Target, a nuclear transport factor 2 family protein from the FCB group of bacteria: MKKHQVIREYYRCYKEADKETLRDILTTDFQHKSEFTIYSNRDEMIEEIWPHVGKSWAENLQIFGTHPEYMVRYKVVGGDRPPRNMAEYIRFEADKIAEIEVFVGRELE
Starting binder, a nanobody (VHH) of 122 residues and the first template: QVQLVETGGGLVQAGGSLRLSCAASGNKRNFPQWGWYRQAPGKQRELVAAIEYDGSINYADSVQGRFTISRDNAKNAVYLQMNSLTPEDTAVYFCNALTEFYSAGGINFDYWGQGTQVTVSS

Here is the predicted structure of the unmutated complex.
Amino acid sequence: MKKHQVIREYYRCYKEADKETLRDILTTDFQHKSEFTIYSNRDEMIEEIWPHVGKSWAENLQIFGTHPEYMVRYKVVGGDRPPRNMAEYIRFEADKIAEIEVFVGRELE
Amino acid sequence: QVQLVETGGGLVQAGGSLRLSCAASGNKRNFPQWGWYRQAPGKQRELVAAIEYDGSINYADSVQGRFTISRDNAKNAVYLQMNSLTPEDTAVYFCNALTEFYSAGGINFDYWGQGTQVTVSS
């Protein structure tokens, strides 16, 4: 699967609640870093967040960079919150995503 | 996983004060937002106060100037000082902690406490 395709699948998995595909495209020791939360294990992250997926999602995804490191920008929409600009750093190990760092942008509207 | 535990509710005379506390257990995360909500019998739950991680605060008009929300990030806790209480403040008070997990999929979600009763007698 091309790396841009893997990145698009990552965001689709949250929108459509596709747990098994999400697990398959992440390394076991996947690192997810945001201002308030760090996960160091794929399955730990998935277990905590899964009751909440599908209520908001990324729109207008743009992907920059080349293997093994990418940046994306998108607008998060849905749920009970106003939309917000987002950027994320993405690092691959081989064909799987190994690290994401989240940069939360400003609230829109 | 995460549990929010409220304390400090009870019975108080009109004009009195109470201090509610809520702390998170189960993990060591800090939350971008804490809030207090209340629900009186036969009414919908309403926001009382919210406080952001940076200390920015929003109060409902009905409690502005009487209630003070605060947070202690080291203890992972939120507080509500309620002064000049009236019978209209009688309700179950719930603490709420919001995550901002905005990874792929734009997820955010919150945790709720079980609630603590506040009763203000005339």

Residues were numbered sequentially along each chain shown. All structures were modelled, and every statement here about stronger or weaker binding is a computed prediction, not a measurement.

The target site combined helix residues (Tyr10, Tyr11, Tyr14, Glu44, Met45, Glu48, Ile49), strand residues (among them His32, Thr37, Tyr39, Ser56, Tyr74, Met86) and loop residues (Glu35, Phe36, His52, Val53, Arg81). It was therefore rich in aromatic rings, with a cluster of acidic side chains to one side. In the starting model, the binder's CDR1 placed Arg29 by the target's Tyr39 and Glu48, and Pro32 against Phe36, which Tyr53 of CDR2 also touched. CDR3 supplied the rest: Phe101 lay among His32, Tyr39, Met45 and Ile49, Ala104 among Tyr10, Tyr11 and Tyr14, and Ile107 and Phe109 near His52.

The first candidate carried Phe31Met/Tyr102Glu, in CDR1 and CDR3. The pair was predicted to destabilize the complex, so the template stayed as it was. Tyr102 had packed on the target's Met86 and bonded through its backbone to Tyr74; neither new side chain could be placed with confidence. A likely reason is that the charged Glu102 could not replace the aromatic surface of tyrosine, though the swaps were not separated.

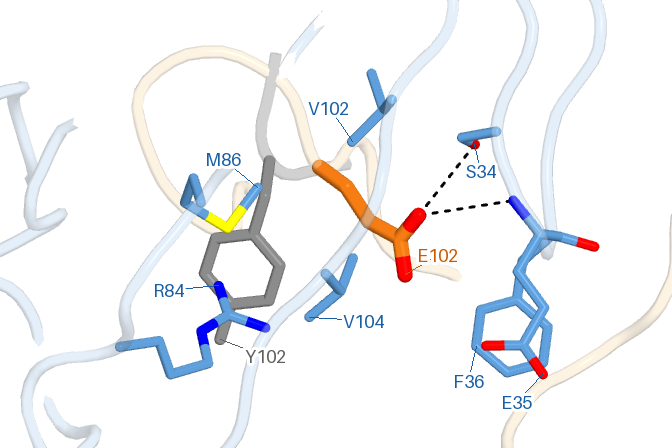
Close-up of Tyr102Glu with target residues including Glu35, Phe36, Arg84 and Met86; the old side chain is gray, the new one orange and the target blue. In every panel, a dashed line is a polar contact in that particular model; a bond that most other predictions lack is treated as absent in the text.

Ser103Gly/Gly105Ile followed, both in CDR3. This candidate was predicted to leave the stability of the complex essentially unchanged, and it was not carried forward. Ser103 gave up its hydrogen bonds to the target's Tyr10 and His32, while Gly103 formed a backbone bond to Tyr74. Gly105 lost its backbone bonds to Ser56 and Trp57, but Ile105 packed on Tyr14 and Val53. Gains and losses probably offset each other.

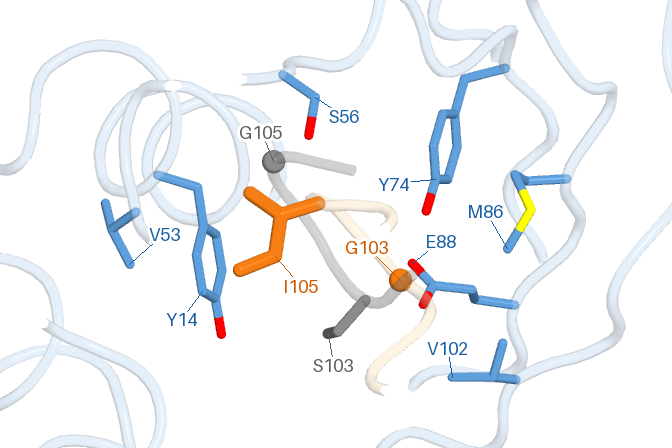
Close-up of Ser103Gly and Gly105Ile with target residues including Tyr14, Val53, Ser56 and Tyr74.

The next candidate combined Asn30Glu/Gly106Tyr, in CDR1 and CDR3. It was predicted to stabilize the complex and became the new template. Gly106 had offered only a backbone hydrogen bond to the target's Ser56; Tyr106 kept it and packed on Arg81. Glu30 gained a bond to Phe36, but through its backbone rather than its carboxylate. The added side chain at 106 plausibly helped by covering more of the target, although the share owed to each swap is unknown.

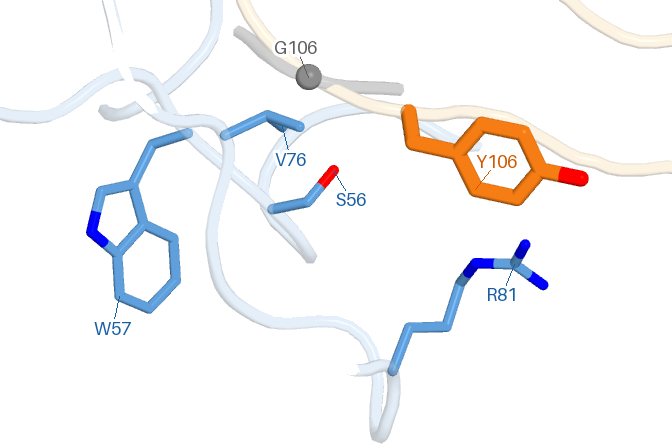
Close-up of Gly106Tyr with the target's Ser56, Trp57, Val76 and Arg81.

On this template, Asn27Ser/Tyr102His was tried. The complex was predicted to be destabilized, and the template was retained. Asn27 had hydrogen-bonded to the target's Glu44, a contact Ser27 did not keep. Tyr102 had packed on Arg84, Met86 and Val104, of which His102 held only Val104. The smaller ring probably covered less of this surface, but the loss at position 27 may also have counted.

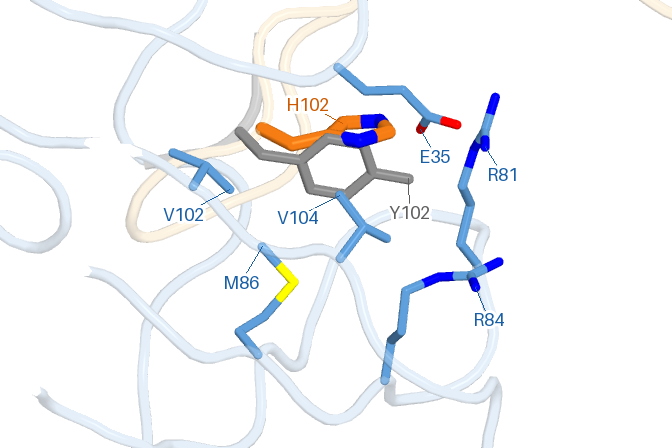
Close-up of Tyr102His with target residues including Arg84, Met86 and Val104.

Tyr106Ile/Phe109Met changed two CDR3 side chains. This candidate, too, was predicted to destabilize the complex and was set aside. Ile106 preserved the backbone bond to the target's Ser56 and packed on Val76 and Arg81, whereas Met109 made only weak contact where Phe109 had packed on Glu48 and His52. Loss of aromatic surface at 109 may have contributed. New polar contacts from Glu100 and Asn108 to Arg81 did not compensate.

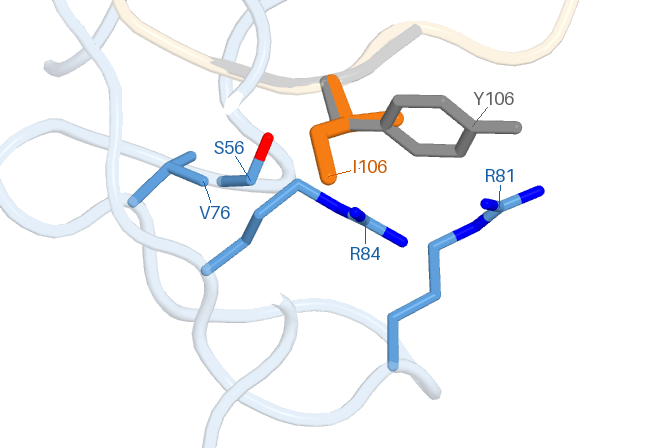
Close-up of Tyr106Ile with the target's Ser56, Val76, Arg81 and Arg84.

Asn27His/Tyr111Gln paired a CDR1 swap with one at the end of CDR3. No clear change in the stability of the complex was predicted, and the template was kept. His27 retained the hydrogen bond to the target's Glu44, added one to Glu48 and packed on Tyr39. Gln111, by contrast, lost the bond that Tyr111 had made to Glu48. The polar gain at one position probably balanced the loss at the other.

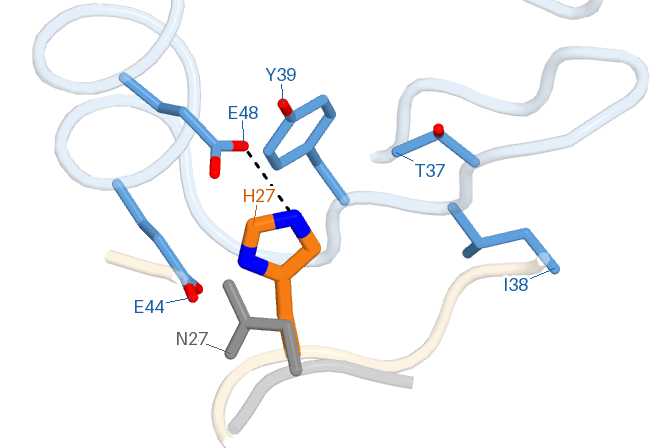
Close-up of Asn27His with the target's Thr37, Ile38, Tyr39, Glu44 and Glu48.

Tyr53His/Thr99Arg altered CDR2 and CDR3. Together the swaps were predicted to stabilize the complex, and they entered the template. His53 still packed on the target's Phe36, as Tyr53 had. Thr99 had made only slight contact with Thr37, whereas Arg99 formed a salt bridge with Glu48. Opposite charges offer a simple explanation, though the contribution of His53 was not isolated.

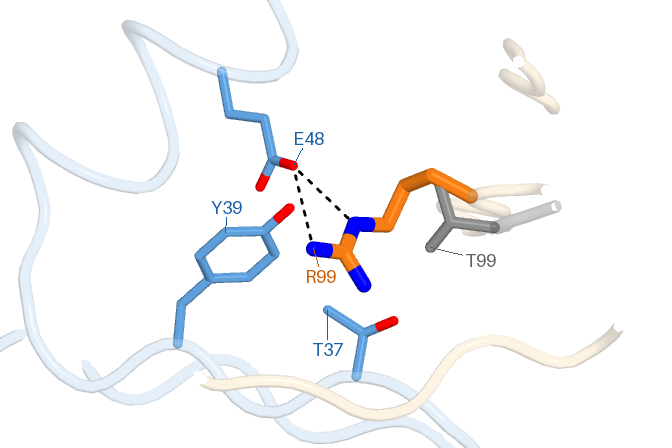
Close-up of Thr99Arg with the target's Thr37, Tyr39 and Glu48.

A further candidate carried Arg99Asp/Tyr111Ile. It was predicted to destabilize the complex strongly and was rejected. Asp99 put a negative charge close to the target's Glu48, where Arg99 had formed a salt bridge, and Ile111 lost the hydrogen bond that Tyr111 had made to the same residue. Repulsion between like charges is the likeliest cause, with the loss at 111 possibly adding to it.

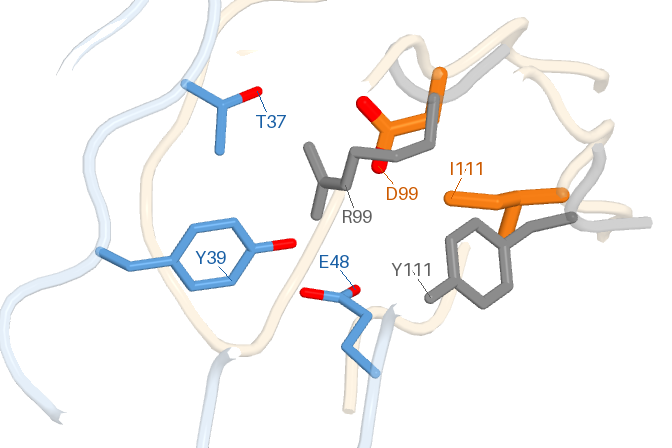
Close-up of Arg99Asp and Tyr111Ile with the target's Thr37, Tyr39 and Glu48.

Glu30Thr/His53Tyr was examined next, the second swap restoring the starting residue. The pair was predicted to destabilize the complex, and the template did not change. Yet Thr30 kept the backbone bond to the target's Phe36, Tyr53 packed on that same ring, and Arg99 even gained a hydrogen bond to Tyr39. The contacts therefore do not explain the result.

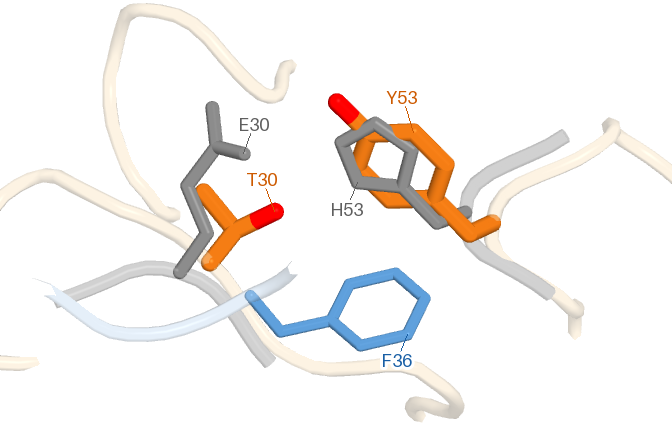
Close-up of Glu30Thr and His53Tyr with the target's Phe36.

Ala104Met/Tyr106Phe returned to CDR3. A strong destabilization of the complex was predicted, and the candidate was dropped. Ala104 had packed on the target's Tyr11 and Tyr14, with backbone bonds to Ala58 and Tyr74, and Tyr106 had packed on Arg81; neither replacement settled into a reliable position. Methionine may simply have been too large for the space at 104, but the effect of Phe106 cannot be separated.

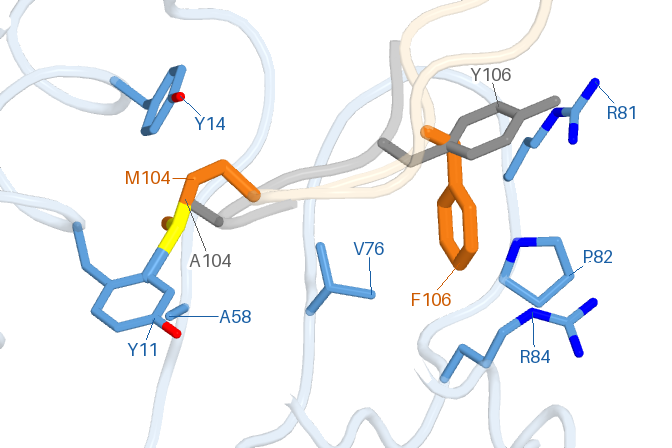
Close-up of Ala104Met and Tyr106Phe with target residues including Tyr11, Tyr14, Ala58 and Arg81.

With Phe101Leu/Tyr106Ser, both swaps replaced an aromatic residue with a smaller one. This candidate was predicted to be strongly destabilizing to the complex, and the template remained. Phe101 had been surrounded by the target's Tyr14, His32, Tyr39, Met45 and Ile49, and Tyr106 had packed on Arg81. Neither new side chain was confidently placed. Lost aromatic surface is a reasonable explanation, without showing which position mattered more.

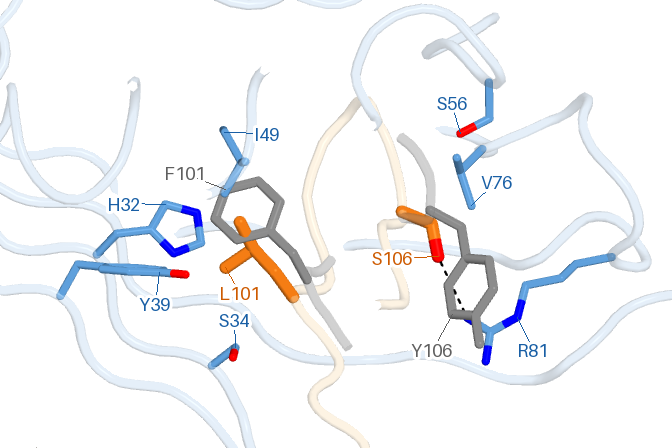
Close-up of Phe101Leu and Tyr106Ser with target residues including His32, Tyr39, Ile49 and Arg81.

Phe101Trp/Gly105Tyr instead added bulk at two CDR3 positions. The complex was again predicted to be strongly destabilized, and nothing was carried forward. Phe101 had the same aromatic and hydrophobic surroundings as before, while Gly105 lay lightly against the target's Ser56, Trp57, Tyr74 and Val76. Both larger residues lacked a dependable placement. Crowding is the probable reason, at one position or both.

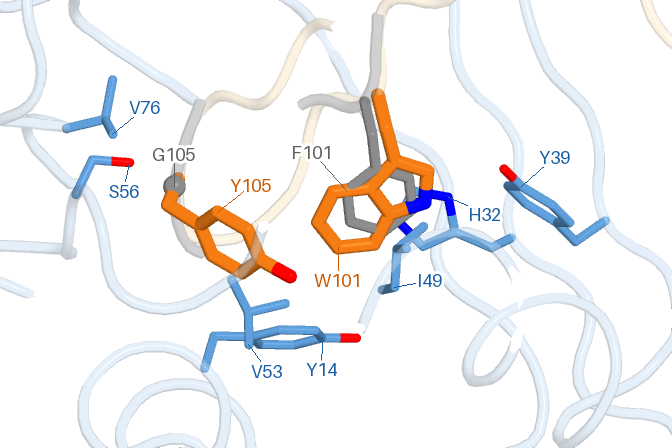
Close-up of Phe101Trp and Gly105Tyr with target residues including Tyr14, Tyr39, Ile49 and Ser56.

Tyr102His/Phe109Ile brought histidine back to position 102 in a new pairing. It was predicted to destabilize the complex, leaving the template in place. His102 once more kept the target's Val104 but lost Arg84 and Met86. Ile109 still packed on Glu48 and His52 and also reached Ile49. Elsewhere, Arg29 gave up its salt bridge with Glu48, and that loss of charge pairing may have been part of the cost.

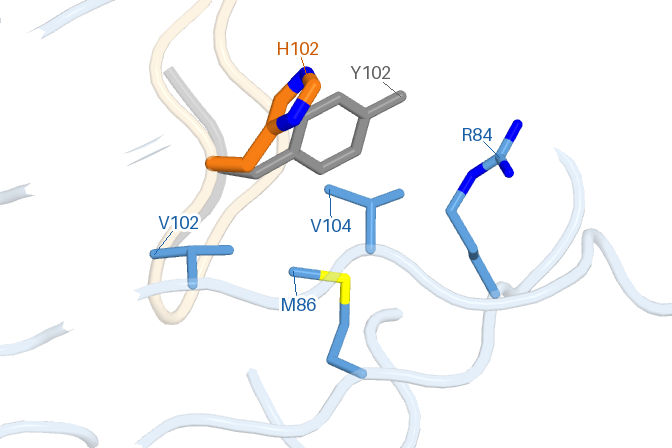
Close-up of Tyr102His with the target's Arg84, Met86, Val102 and Val104.

Pro32Lys/Glu100Ala changed CDR1 and CDR3 near the target's Phe36. The candidate was predicted to stabilize the complex and became the template. Lys32 packed on Phe36, as Pro32 had. Glu100 had barely met Thr37, whereas Ala100 packed on Phe36 and made a backbone hydrogen bond to Thr37. Both swaps also made the binder more positive beside an acidic part of the target, which may have helped; their effects were not separated.

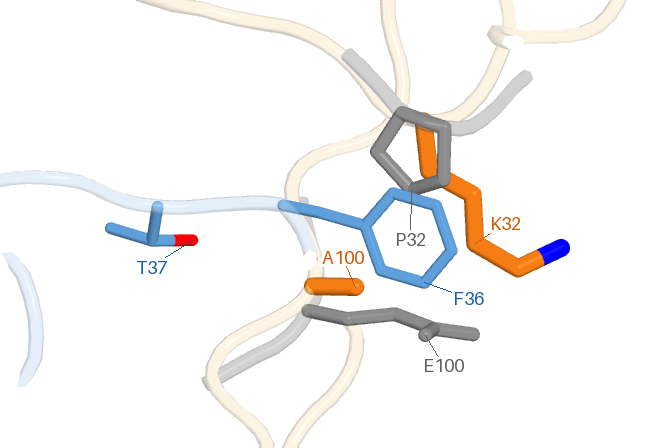
Close-up of Pro32Lys and Glu100Ala with the target's Phe36 and Thr37.

Against this template, Tyr102Gly/Phe109Ile was predicted to destabilize the complex strongly, and it was not adopted. Tyr102 now packed on the target's Phe36; Gly102, with no side chain, made only faint contacts. Ile109 kept His52 but not Glu48. The missing aromatic surface at 102 probably contributed. Tyr106 also lost its contacts with Arg81 and Arg84.

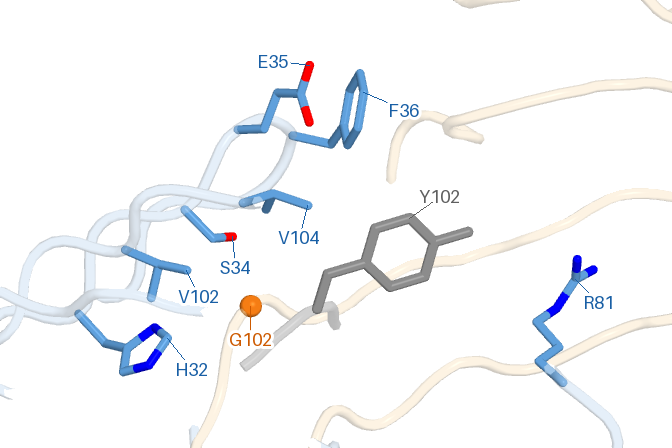
Close-up of Tyr102Gly with target residues including His32, Glu35, Phe36 and Val104.

Tyr102Arg/Ala104Pro was predicted to destabilize the complex, and the template stood. Arg102 formed a salt bridge with the target's Glu35 and packed on Val104, but left Phe36. Pro104 packed on Tyr11, Tyr14 and Tyr74, yet the backbone bond to Tyr74 disappeared. Proline's reduced capacity for backbone hydrogen bonding may explain that part of the loss.

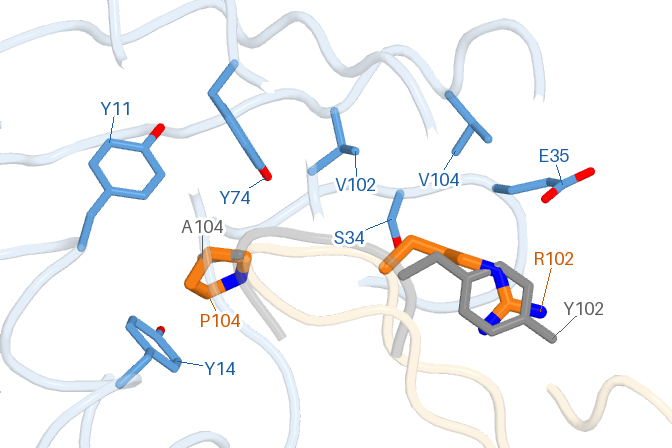
Close-up of Tyr102Arg and Ala104Pro with target residues including Tyr11, Tyr14, Glu35 and Tyr74.

Ala104Pro/Phe109Ile kept Tyr102 and tested proline in different company. A strong destabilization of the complex was predicted, so this candidate was discarded. Pro104 still packed on the target's Tyr11 and Tyr14 but again lacked the backbone bond to Tyr74. Ile109 exchanged Glu48 for Ile49 while holding His52. The missing backbone bond is a plausible factor, though position 109 may have shared the effect.

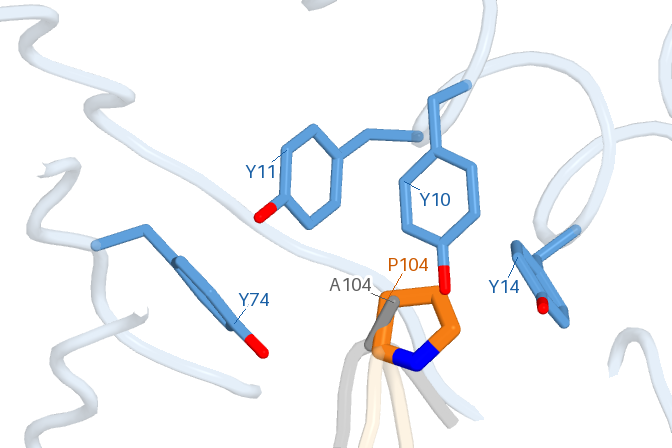
Close-up of Ala104Pro with the target's Tyr10, Tyr11, Tyr14 and Tyr74.

Asn108Tyr/Phe109Tyr placed neighboring tyrosines in CDR3. The swaps were predicted to destabilize the complex strongly, and the template was unchanged. Tyr108 packed on the target's Arg81, which Asn108 had scarcely met. Tyr109 kept His52 and hydrogen-bonded to Tyr39 and Glu48. Ser103 lost its backbone bond to Tyr74, but on balance these contacts do not account for so large a penalty.

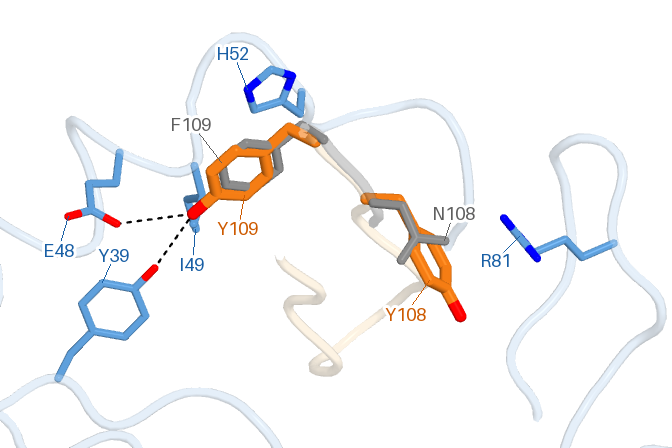
Close-up of Asn108Tyr and Phe109Tyr with target residues including Tyr39, Glu48, His52 and Arg81.

Phe101Glu/Ile107Ala replaced two hydrophobic CDR3 residues. It, too, was predicted to destabilize the complex strongly and was not carried forward. Glu101 hydrogen-bonded to the target's Ser34 but lost the packing of Phe101 on Tyr14, His32, Tyr39, Met45 and Ile49. Ala107 lost His52 and Val53, gaining a backbone bond to Ser56. A charged side chain was probably a poor substitute for an aromatic one here, while the smaller residue at 107 may have added to the loss.

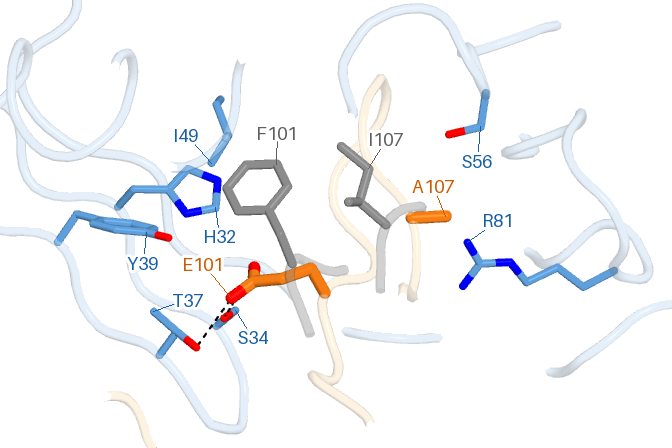
Close-up of Phe101Glu and Ile107Ala with target residues including His32, Ser34, Tyr39 and Ile49.

The overall best design was thus the template formed with Pro32Lys/Glu100Ala, which also carried Asn30Glu, Gly106Tyr, Tyr53His and Thr99Arg. Relative to the starting binder, it was predicted to stabilize the complex strongly, with moderate confidence in the modelled interface.

Best design: QVQLVETGGGLVQAGGSLRLSCAASGNKREFKQWGWYRQAPGKQRELVAAIEHDGSINYADSVQGRFTISRDNAKNAVYLQMNSLTPEDTAVYFCNALRAFYSAGYINFDYWGQGTQVTVSS

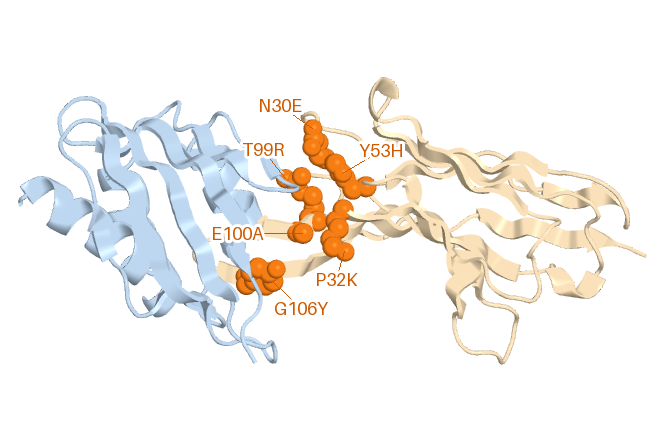
The whole complex, with the target pale blue, the binder pale orange and the side chains that differ from the start shown as orange spheres.

For this target, the predictions favored a CDR3 built around Phe101, an aromatic residue of intermediate size among Tyr14, His32, Tyr39, Met45 and Ile49; leucine, tryptophan and glutamate all appeared in strongly destabilized candidates. They also favored tyrosine at 102, where glutamate, histidine, glycine and arginine all fared worse, and small Ala104 between Tyr11 and Tyr14, where methionine and proline did. Phe109 was preferred to methionine, isoleucine or tyrosine, and Tyr106 to isoleucine, phenylalanine or serine. Because every candidate paired two swaps, none of these preferences was isolated.

Near Glu44 and Glu48, positive or hydrogen-bonding side chains were favored, notably Arg29 and Arg99; an acid at 99 was best avoided. Around Phe36, Lys32, His53 and Ala100 belonged to the best design, though their separate contributions remained uncertain. Positions 27, 103, 105 and 111 each tolerated a swap in a neutral pair, but that did not make them free to vary: Ser27, Tyr105 and Ile111 all occurred in worse candidates. The general preference was for a well-fitted aromatic core, preserved backbone bonds to Ser56 and Tyr74, and positive charge facing the acidic patch.